A two-helix minibinder against ribosomal protein bL9c

A lysine on a short strand marks the middle of this site, with a helical surface on one side and more strands on the other. It belongs to the target, large ribosomal subunit protein bL9c from Nemaliales, possibly represented here by just one domain. Every structure and binding outcome below is a computer prediction, with no laboratory measurement behind it.

Target sequence: MSKKNIKLILNFNHKHLGQAGTIITVSQGYARNYLIPNNIAEQPTRKRLHYLAQLKNKETILQKQKQTQATNIKAQLETIYKFSIKRKVSDNNTIFGSITDKDVADTINLATGINLEKNQIELPLIKNTGLYDLNINLVSTVNAKIRLQVLPETI

Starting binder: DEDEEEFKKFLLRLLDFLDKIQKELIKLFRKMYKSDNPELMEIFRILFEIIDKMEDIAMELLSQ

Folding the sequences together gives this model.
């Protein structure tokens, strides 16, 4: 008997065979006597191969949409470039209290409607009025670089 | 002394005025952004840059 290999689509994640939805190459005996009867893998039909290609394309489209949204947000934030927060000051332009990631996120949301999570904002320690550089992480490859101006609150 | 204090008060009022203008400009920018008009977007970019530079100068003068 000659040994023959066949291709199957794996239905479940498998420690030795790979990820669910991938094509595996196995011996015909292993496929017929174990994998197919137990529904661990199944024969790749034209319809199922087309379906798997559609799923991969859909994932690619979603990733492209996320990138496009991040680029749009970056463009808006960097066009405005500077956002301001007013704080009461004590002596020597020292601010009362602190400025948090939430304060910055709220300021940007109020101005632009853009929602940011606290962990997206890289904020230096702010003790005084002045100008501060901020980095906003939108996706792993897209960052917005903006400024925060801390102004004294006037009467 | 008195002149210096009045100049600092003027700079603080200027900063407050520029902050108010910027907030109104952001509201207009937000309304107009979806028009996808590149000439209009360039006008906004220039206006934001002008306000930013004026605030930078005022803050620098206050630190003296």
């Amino acid at each position: 008997m000659s040994k023959k290999n066949i291709k199957l689509i794996l239905n479940f994640n498998h420690k030795h065979l790979g990820q669910a939805g991938t094509i595996i190459t196995v011996s015909q005996g292993y496929a017929r006597n174990y994998l197919i009867p137990n529904n661990i893998a199944e024969q790749p039909t034209r319809k199922r191969l087309h379906y798997l290609a559609q799923l991969k394309n859909k994932e690619t489209i979603l990733q492209k949409q996320k990138q496009t949204q991040a680029t749009n947000i970056k463009a808006q934030l960097e066009t405005i470039y500077k956002f301001s927060i007013k704080r009461k000051v004590s002596d020597n332009n020292t601010i009362f209290g602190s400025i948090t990631d939430k304060d910055v996120a709220d300021t940007i949301n109020l101005a632009t409607g853009i929602n940011l999570e606290k962990n997206q904002i890289e904020l230096p320690l702010i003790k005084n009025t002045g100008l501060y550089d901020l980095n906003i992480n939108l996706v792993s490859t897209v960052n917005a670089k903006i400024r925060l101006q801390v102004l004294p609150e006037t009467i | 002394d008195e002149d210096e204090e009045e100049f600092k008060k003027f700079l603080l009022r200027l900063l407050d005025f520029l902050d108010k203008i910027q907030k109104e400009l952001i509201k207009l920018f937000r309304k107009m952004y979806k028009s996808d008009n590149p000439e209009l977007m360039e006008i906004f970019r220039i206006l934001f840059e002008i306000i930013d530079k004026m605030e930078d100068i005022a803050m620098e003068l206050l630190s003296q």

That lysine is K82. Residues numbered up to 64 below are the binder's, and all higher numbers are the target's. Each design mutates the parent, the best binder so far, and is compared with it. The parent stays unless a replacement is stated.

The first design makes F48->I in the binder's second helix, where the ring rests on the target's T79 and I80. Predicted binding is greatly reduced. No reliable complex emerges; isoleucine, which branches close to the backbone, may fit this spot poorly.

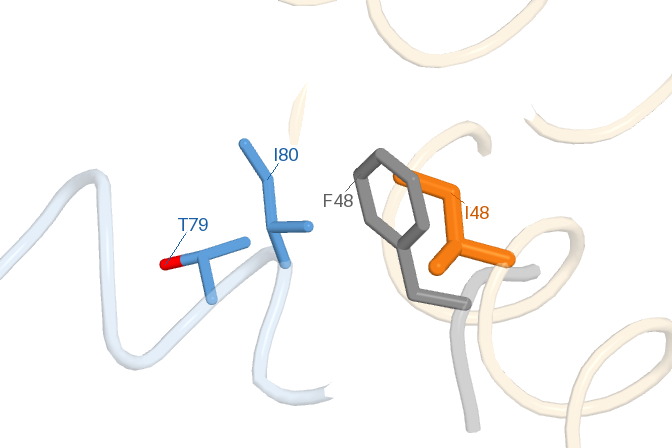
F48->I near T79 and I80, with the old side chain gray, the new one orange and target residues blue. Each close-up shows one of several predicted models, with close polar atoms joined by dashes; a bond that most other predictions lack is treated as absent in the text.

D19->N neutralizes a first-helix aspartate that hydrogen-bonds to S84, forms a salt bridge with K86 and touches L151. Predicted affinity is about the same. Asparagine merely leans on K86, suggesting that this parent can spare the charge pair.

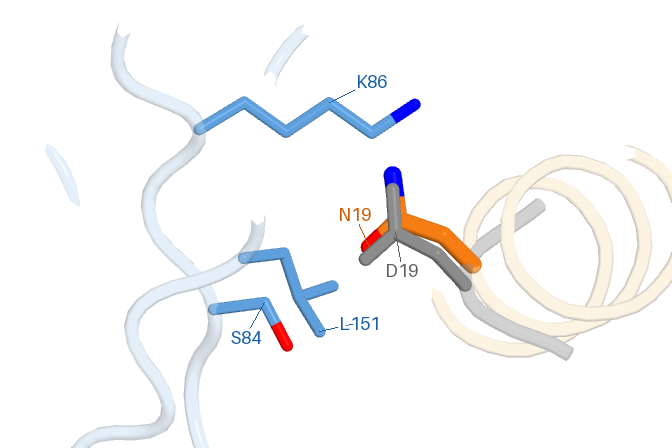
D19->N beside S84, K86 and L151.

F48->Q and D52->E alter the ring on T79 and I80 and an aspartate that holds K82 by a salt bridge and a backbone hydrogen bond. The design is predicted to bind more weakly. Q48 hydrogen-bonds to the I80 backbone, while the longer E52 pairs with R147 instead. Lost nonpolar packing or the looser hold on K82 could be responsible.

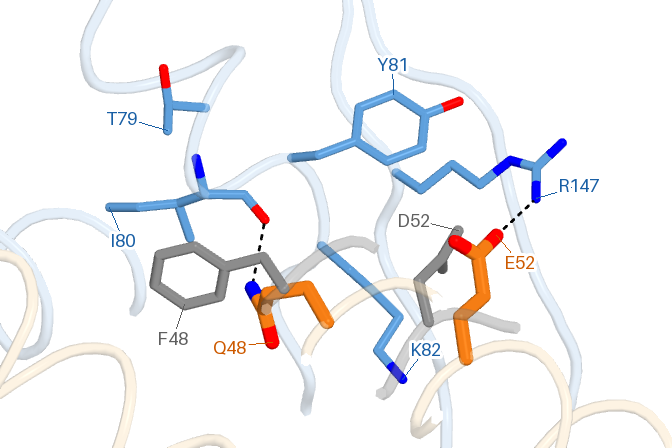
F48->Q and D52->E around T79, I80, K82 and R147.

L15->F and R30->E change a leucine on L151 and an arginine that lies against T112 and hydrogen-bonds to its backbone. Together they are predicted to be harmless. Both new residues keep the same partners, and the arginine's hydrogen bond appears dispensable.

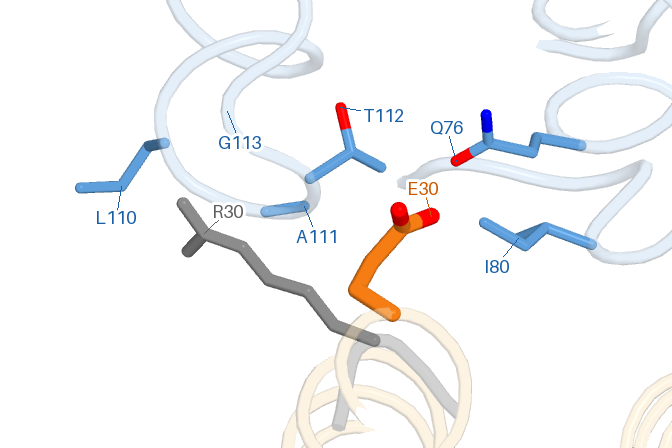
R30->E near A111 and T112.

Q22->E puts a charge on a first-helix residue that hydrogen-bonds to the K82 backbone. Predicted affinity is far lower. The binder finds no dependable placement, perhaps because glutamate cannot donate a hydrogen bond to a backbone carbonyl as glutamine can.

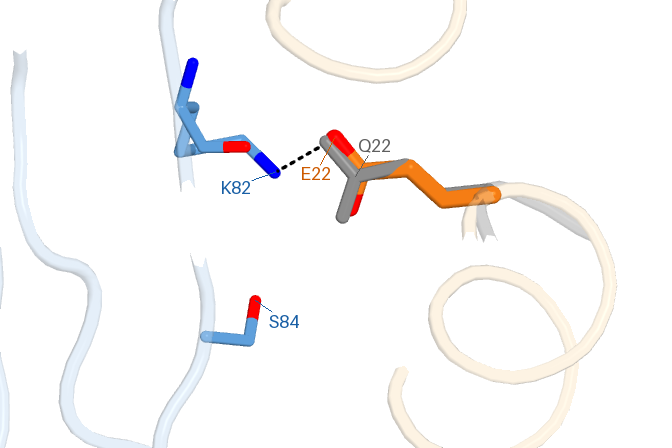
Q22->E beside K82 and S84.

F48->V shrinks the side chain covering T79 and I80. This design is predicted to bind worse. Valine only grazes I80 and is probably too short; the binder's F44 moves onto the patch, apparently without making up the loss.

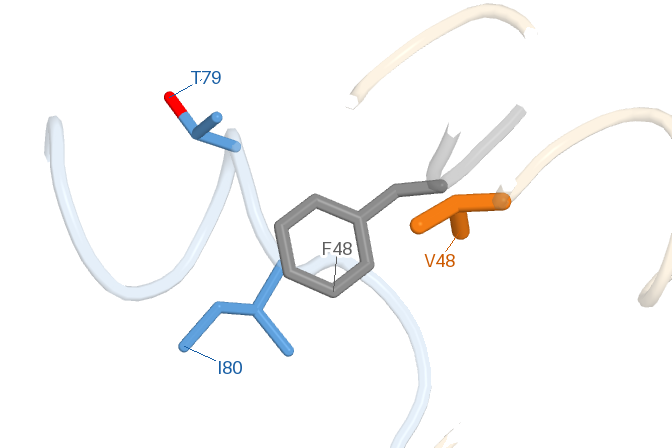
F48->V facing T79 and I80.

The next design combines L15->I, Y33->W, F48->L and D56->G. The old residues contact, respectively, L151, N72 and Q76, T79 and I80, and the charge of K82. Predicted binding is essentially unchanged. I15 stays on L151, W33 keeps a hydrogen bond to N72 and adds A75, L48 covers I80, and G56 loses the salt bridge. Gains and losses may cancel, but leucine looks acceptable at 48.

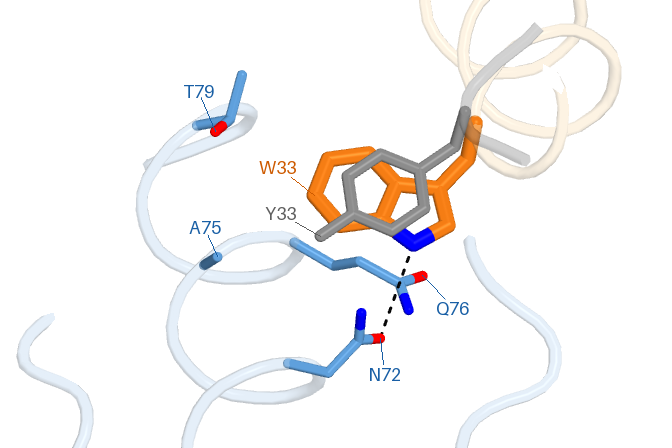
Y33->W against N72, A75 and Q76.

D52->N removes the charge from a second-helix aspartate salt-bridged to K82. The design is predicted to bind more tightly and becomes the parent. N52 retains the packing and backbone hydrogen bond with K82 and adds a hydrogen bond to the I80 backbone. Its amide, a donor, probably suits that backbone, while E55 and D56 remain to balance the lysine's charge.

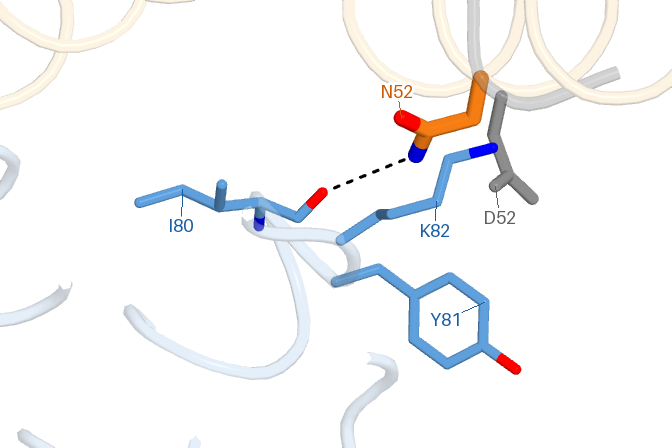
D52->N beside I80, Y81 and K82.

D16->N and Q22->H replace a salt-bridge partner of K86 and the glutamine bonded to the K82 backbone. Predicted affinity is higher, so both mutations are carried forward. N16 hydrogen-bonds to K86, and H22 keeps the backbone bond while also packing against K82. Histidine can donate a hydrogen bond and offers a flat face, which may help, though the two mutations cannot be judged separately.

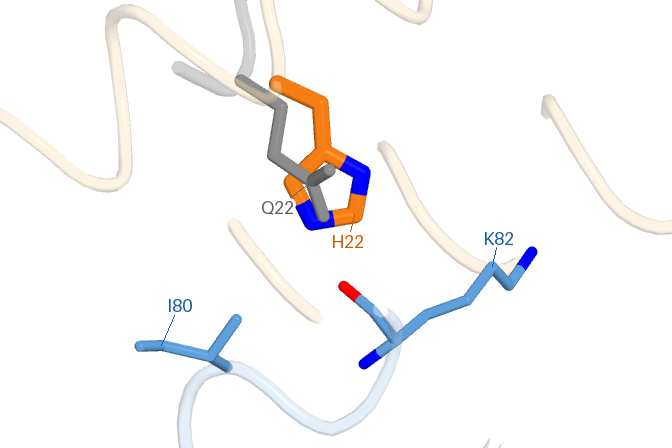
Q22->H near I80 and K82.

F48->Y adds a hydroxyl to the ring on T79 and I80. The mutation is predicted to be harmful. Y48 hydrogen-bonds to the I80 backbone, but N52 loses its own bond there and the packing on T79 goes. The tyrosine may be displacing a better partner.

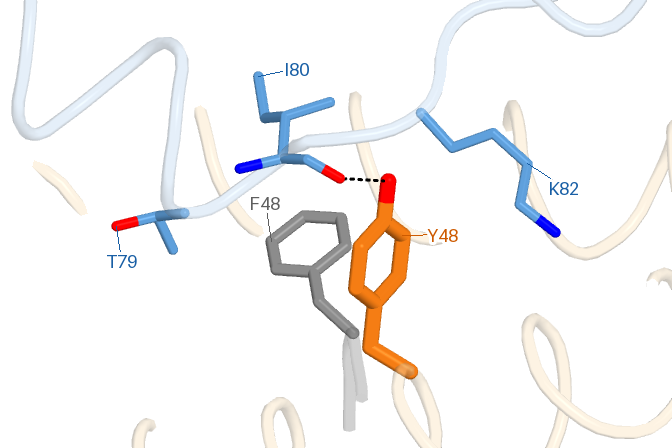
F48->Y beside T79, I80 and K82.

I26->W and D56->W enlarge an isoleucine nestled against I80 and A111 and an aspartate that pairs with K82 and touches L131. The pair is predicted to bind far worse. W26 additionally reaches F83 and W56 keeps only L131, while H22 and N52 lose their backbone bonds with K82. The bulk probably pushes the helices out of position.

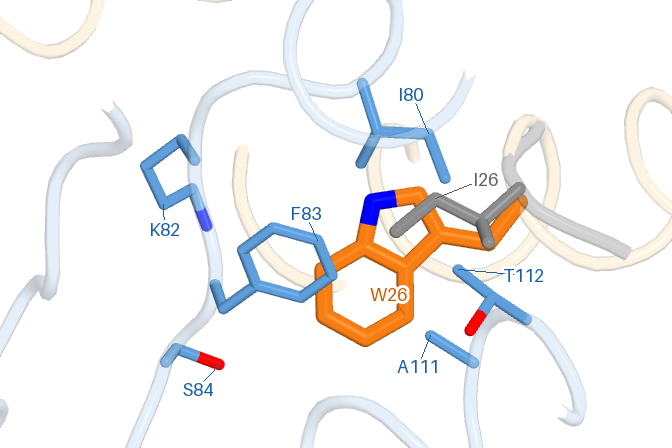
I26->W among I80, F83 and A111.

K23->R, E55->I, D56->K and M59->K come together. In the parent, K23 hydrogen-bonds to S84, E55 and D56 pair with K82, and M59 rests on G130. Predicted binding is drastically reduced. No trustworthy arrangement results, plausibly because removing acids and adding lysines makes the second helix repel K82.

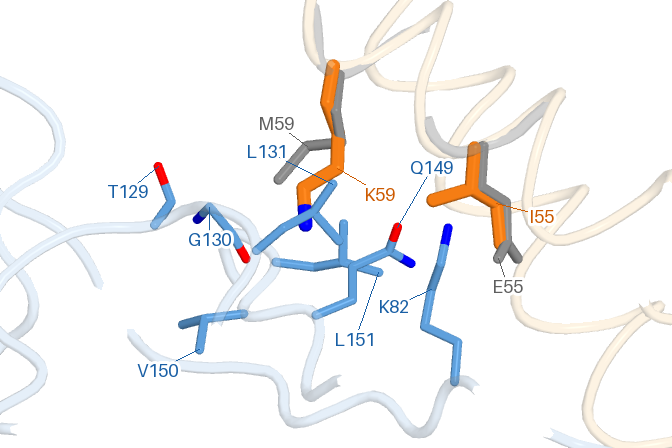
E55->I and M59->K laid onto the parent's pose, near K82, G130 and Q149.

F29->K replaces a first-helix ring spanning Q76, T79 and I80. The design is predicted to bind much more weakly. Lysine hardly reaches T79, and R30 and Y33 lose their hydrogen bonds to the target. A flexible, charged chain seems a poor substitute for broad nonpolar cover.

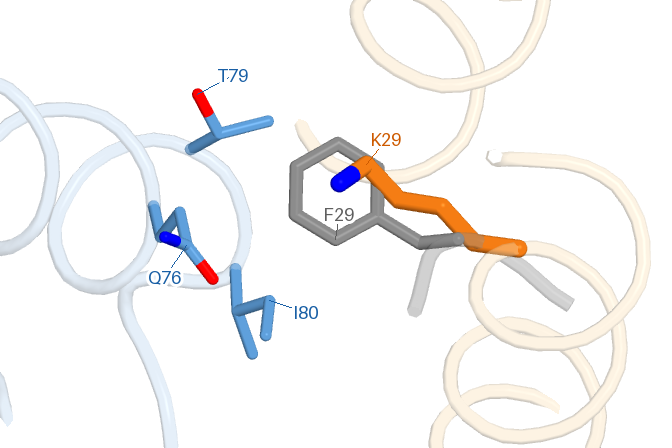
F29->K opposite Q76, T79 and I80.

I26->L and F48->M swap two nonpolar residues, one on I80 and A111, the other on T79 and I80. Predicted affinity is much lower. L26 keeps its partners, M48 touches only I80, and N52 and R30 lose hydrogen bonds to the target backbone. These contacts hardly explain so large a drop, though side-chain shape around I80 may matter.

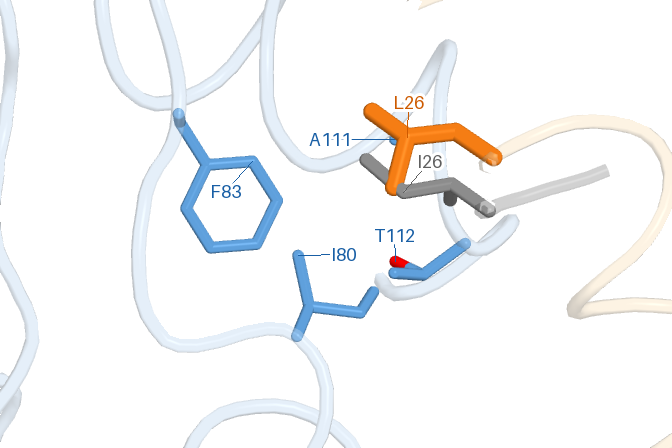
I26->L near I80, F83 and A111.

L12->F and M59->W enlarge residues that touch P152 and G130, respectively. The design is predicted to bind about as well as the parent. F12 stays on P152, and W59 spreads over T129, G130, L131 and L151 and hydrogen-bonds to Q149. Meanwhile N52 and D56 lose bonds with K82, which may offset the extra surface.

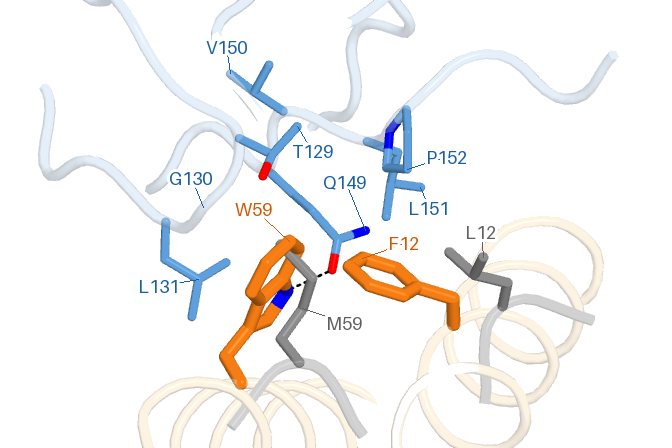
L12->F and M59->W near G130, L131, Q149, L151 and P152.

Another design carries D19->E, F29->L, R30->F and D56->H. The old residues engage, in order, S84, K86 and L151; Q76, T79 and I80; T112; and K82 and L131. The set is predicted to be very harmful. E19 turns from K86 to K82, L29 retains only I80, F30 lies across Q76, T112 and I114, and H56 just brushes L131. Reduced cover at 29 is one plausible cause among several.

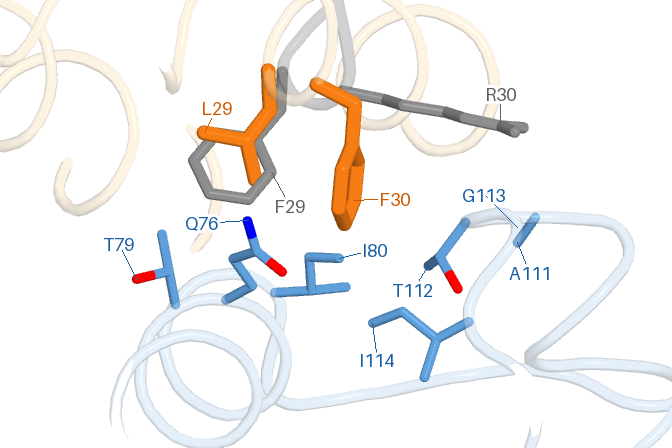
F29->L and R30->F near Q76, I80, T112 and I114.

K23->Q, F48->Q, E55->S and M59->Q place neutral polar groups where the parent contacts S84, T79 and I80, K82 and Q149, and G130. Predicted binding is reduced. Q23 hydrogen-bonds to S84, Q48 to the T79 and I80 backbone, and S55 and Q59 to Q149. These bonds apparently do not repay the loss of the ring's packing, the E55 salt bridge and N52's bond to I80.

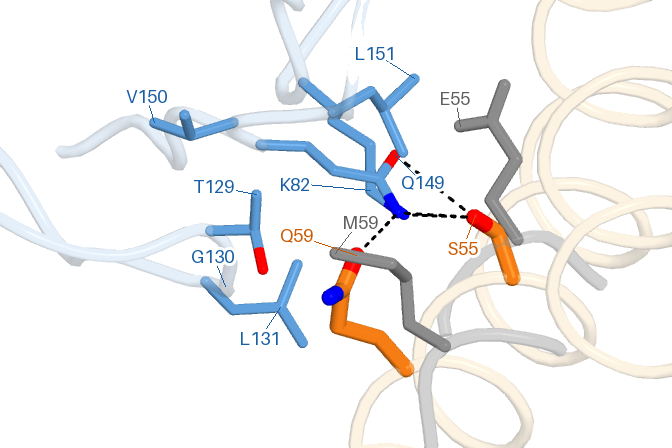
E55->S and M59->Q near K82, G130 and Q149.

N16->F, R30->M, F48->L and M59->H alter residues that hydrogen-bond to K86, hydrogen-bond to T112, cover T79 and I80, and touch G130, respectively. This design is predicted to bind better and takes over as the parent. F16 packs on K86, P152, E153 and I155, M30 stays on T112, and L48 covers T79 and I80. H59 lies on G130 and L131 and hydrogen-bonds to Q149, while H22 shifts its bond to the I80 backbone. Wider packing with the central patch still covered is a likely reason, though no single mutation can be credited.

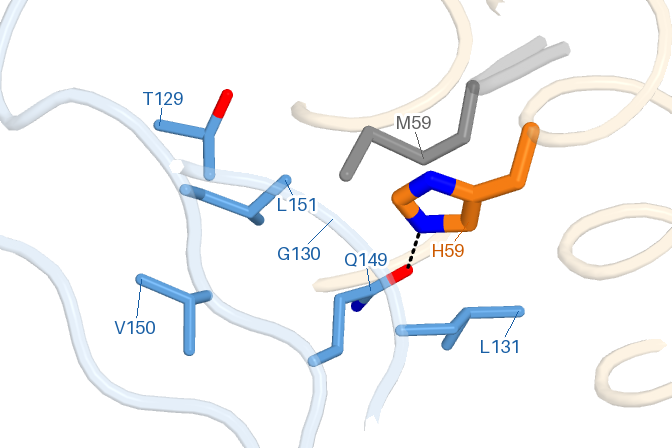
M59->H beside G130, L131 and Q149.

D19->V and D56->G remove two acids, one bonded to S84 and K86, the other to K82 and R147. Predicted affinity is sharply lower. V19 keeps only L151, G56 scarcely meets K82, and H22 and K23 lose hydrogen bonds to the target. Earlier designs tolerated asparagine at 19 and glycine at 56, so the cause may be valine itself, the double loss or a greater reliance on these acids in this parent.

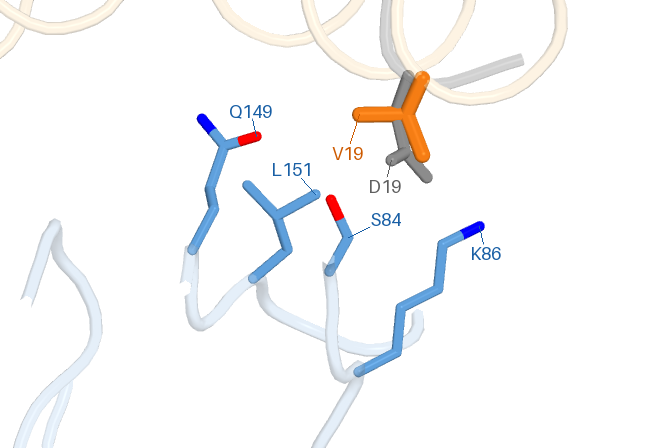
D19->V near S84, K86 and L151.

The best design overall differs from the start by D16->F, Q22->H, R30->M, F48->L, D52->N and M59->H. It is predicted to bind far more tightly, with a confidently modelled interface.

Final binder: DEDEEEFKKFLLRLLFFLDKIHKELIKLFMKMYKSDNPELMEIFRILLEIINKMEDIAHELLSQ

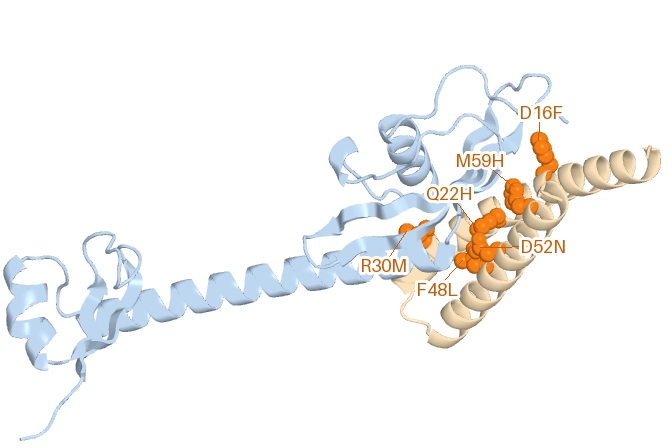
The whole final complex, with the target pale blue, the binder pale orange and side chains that differ from the start as orange spheres.

The predictions favor well-fitted nonpolar cover over the target's T79 and I80: isoleucine at binder position 26, phenylalanine at 29, and leucine or phenylalanine at 48. Along the I80 to K82 backbone they favor neutral hydrogen-bond donors, histidine at 22 and asparagine at 52. Acids at 55 and 56 complement K82 and R147, and a small polar residue at 19 suits S84 and K86. Toward the edges, rings at 16 and 59 belong to the best combination, while 12, 15 and 30 accept some variety.

The predictions argue against glutamate at 22, lysine at 29, and isoleucine, valine or polar groups at 48. With less certainty, since the mutations came in groups, they also disfavor reshaping 26, adding positive charge near K82 and removing the acids at 19 and 56 together.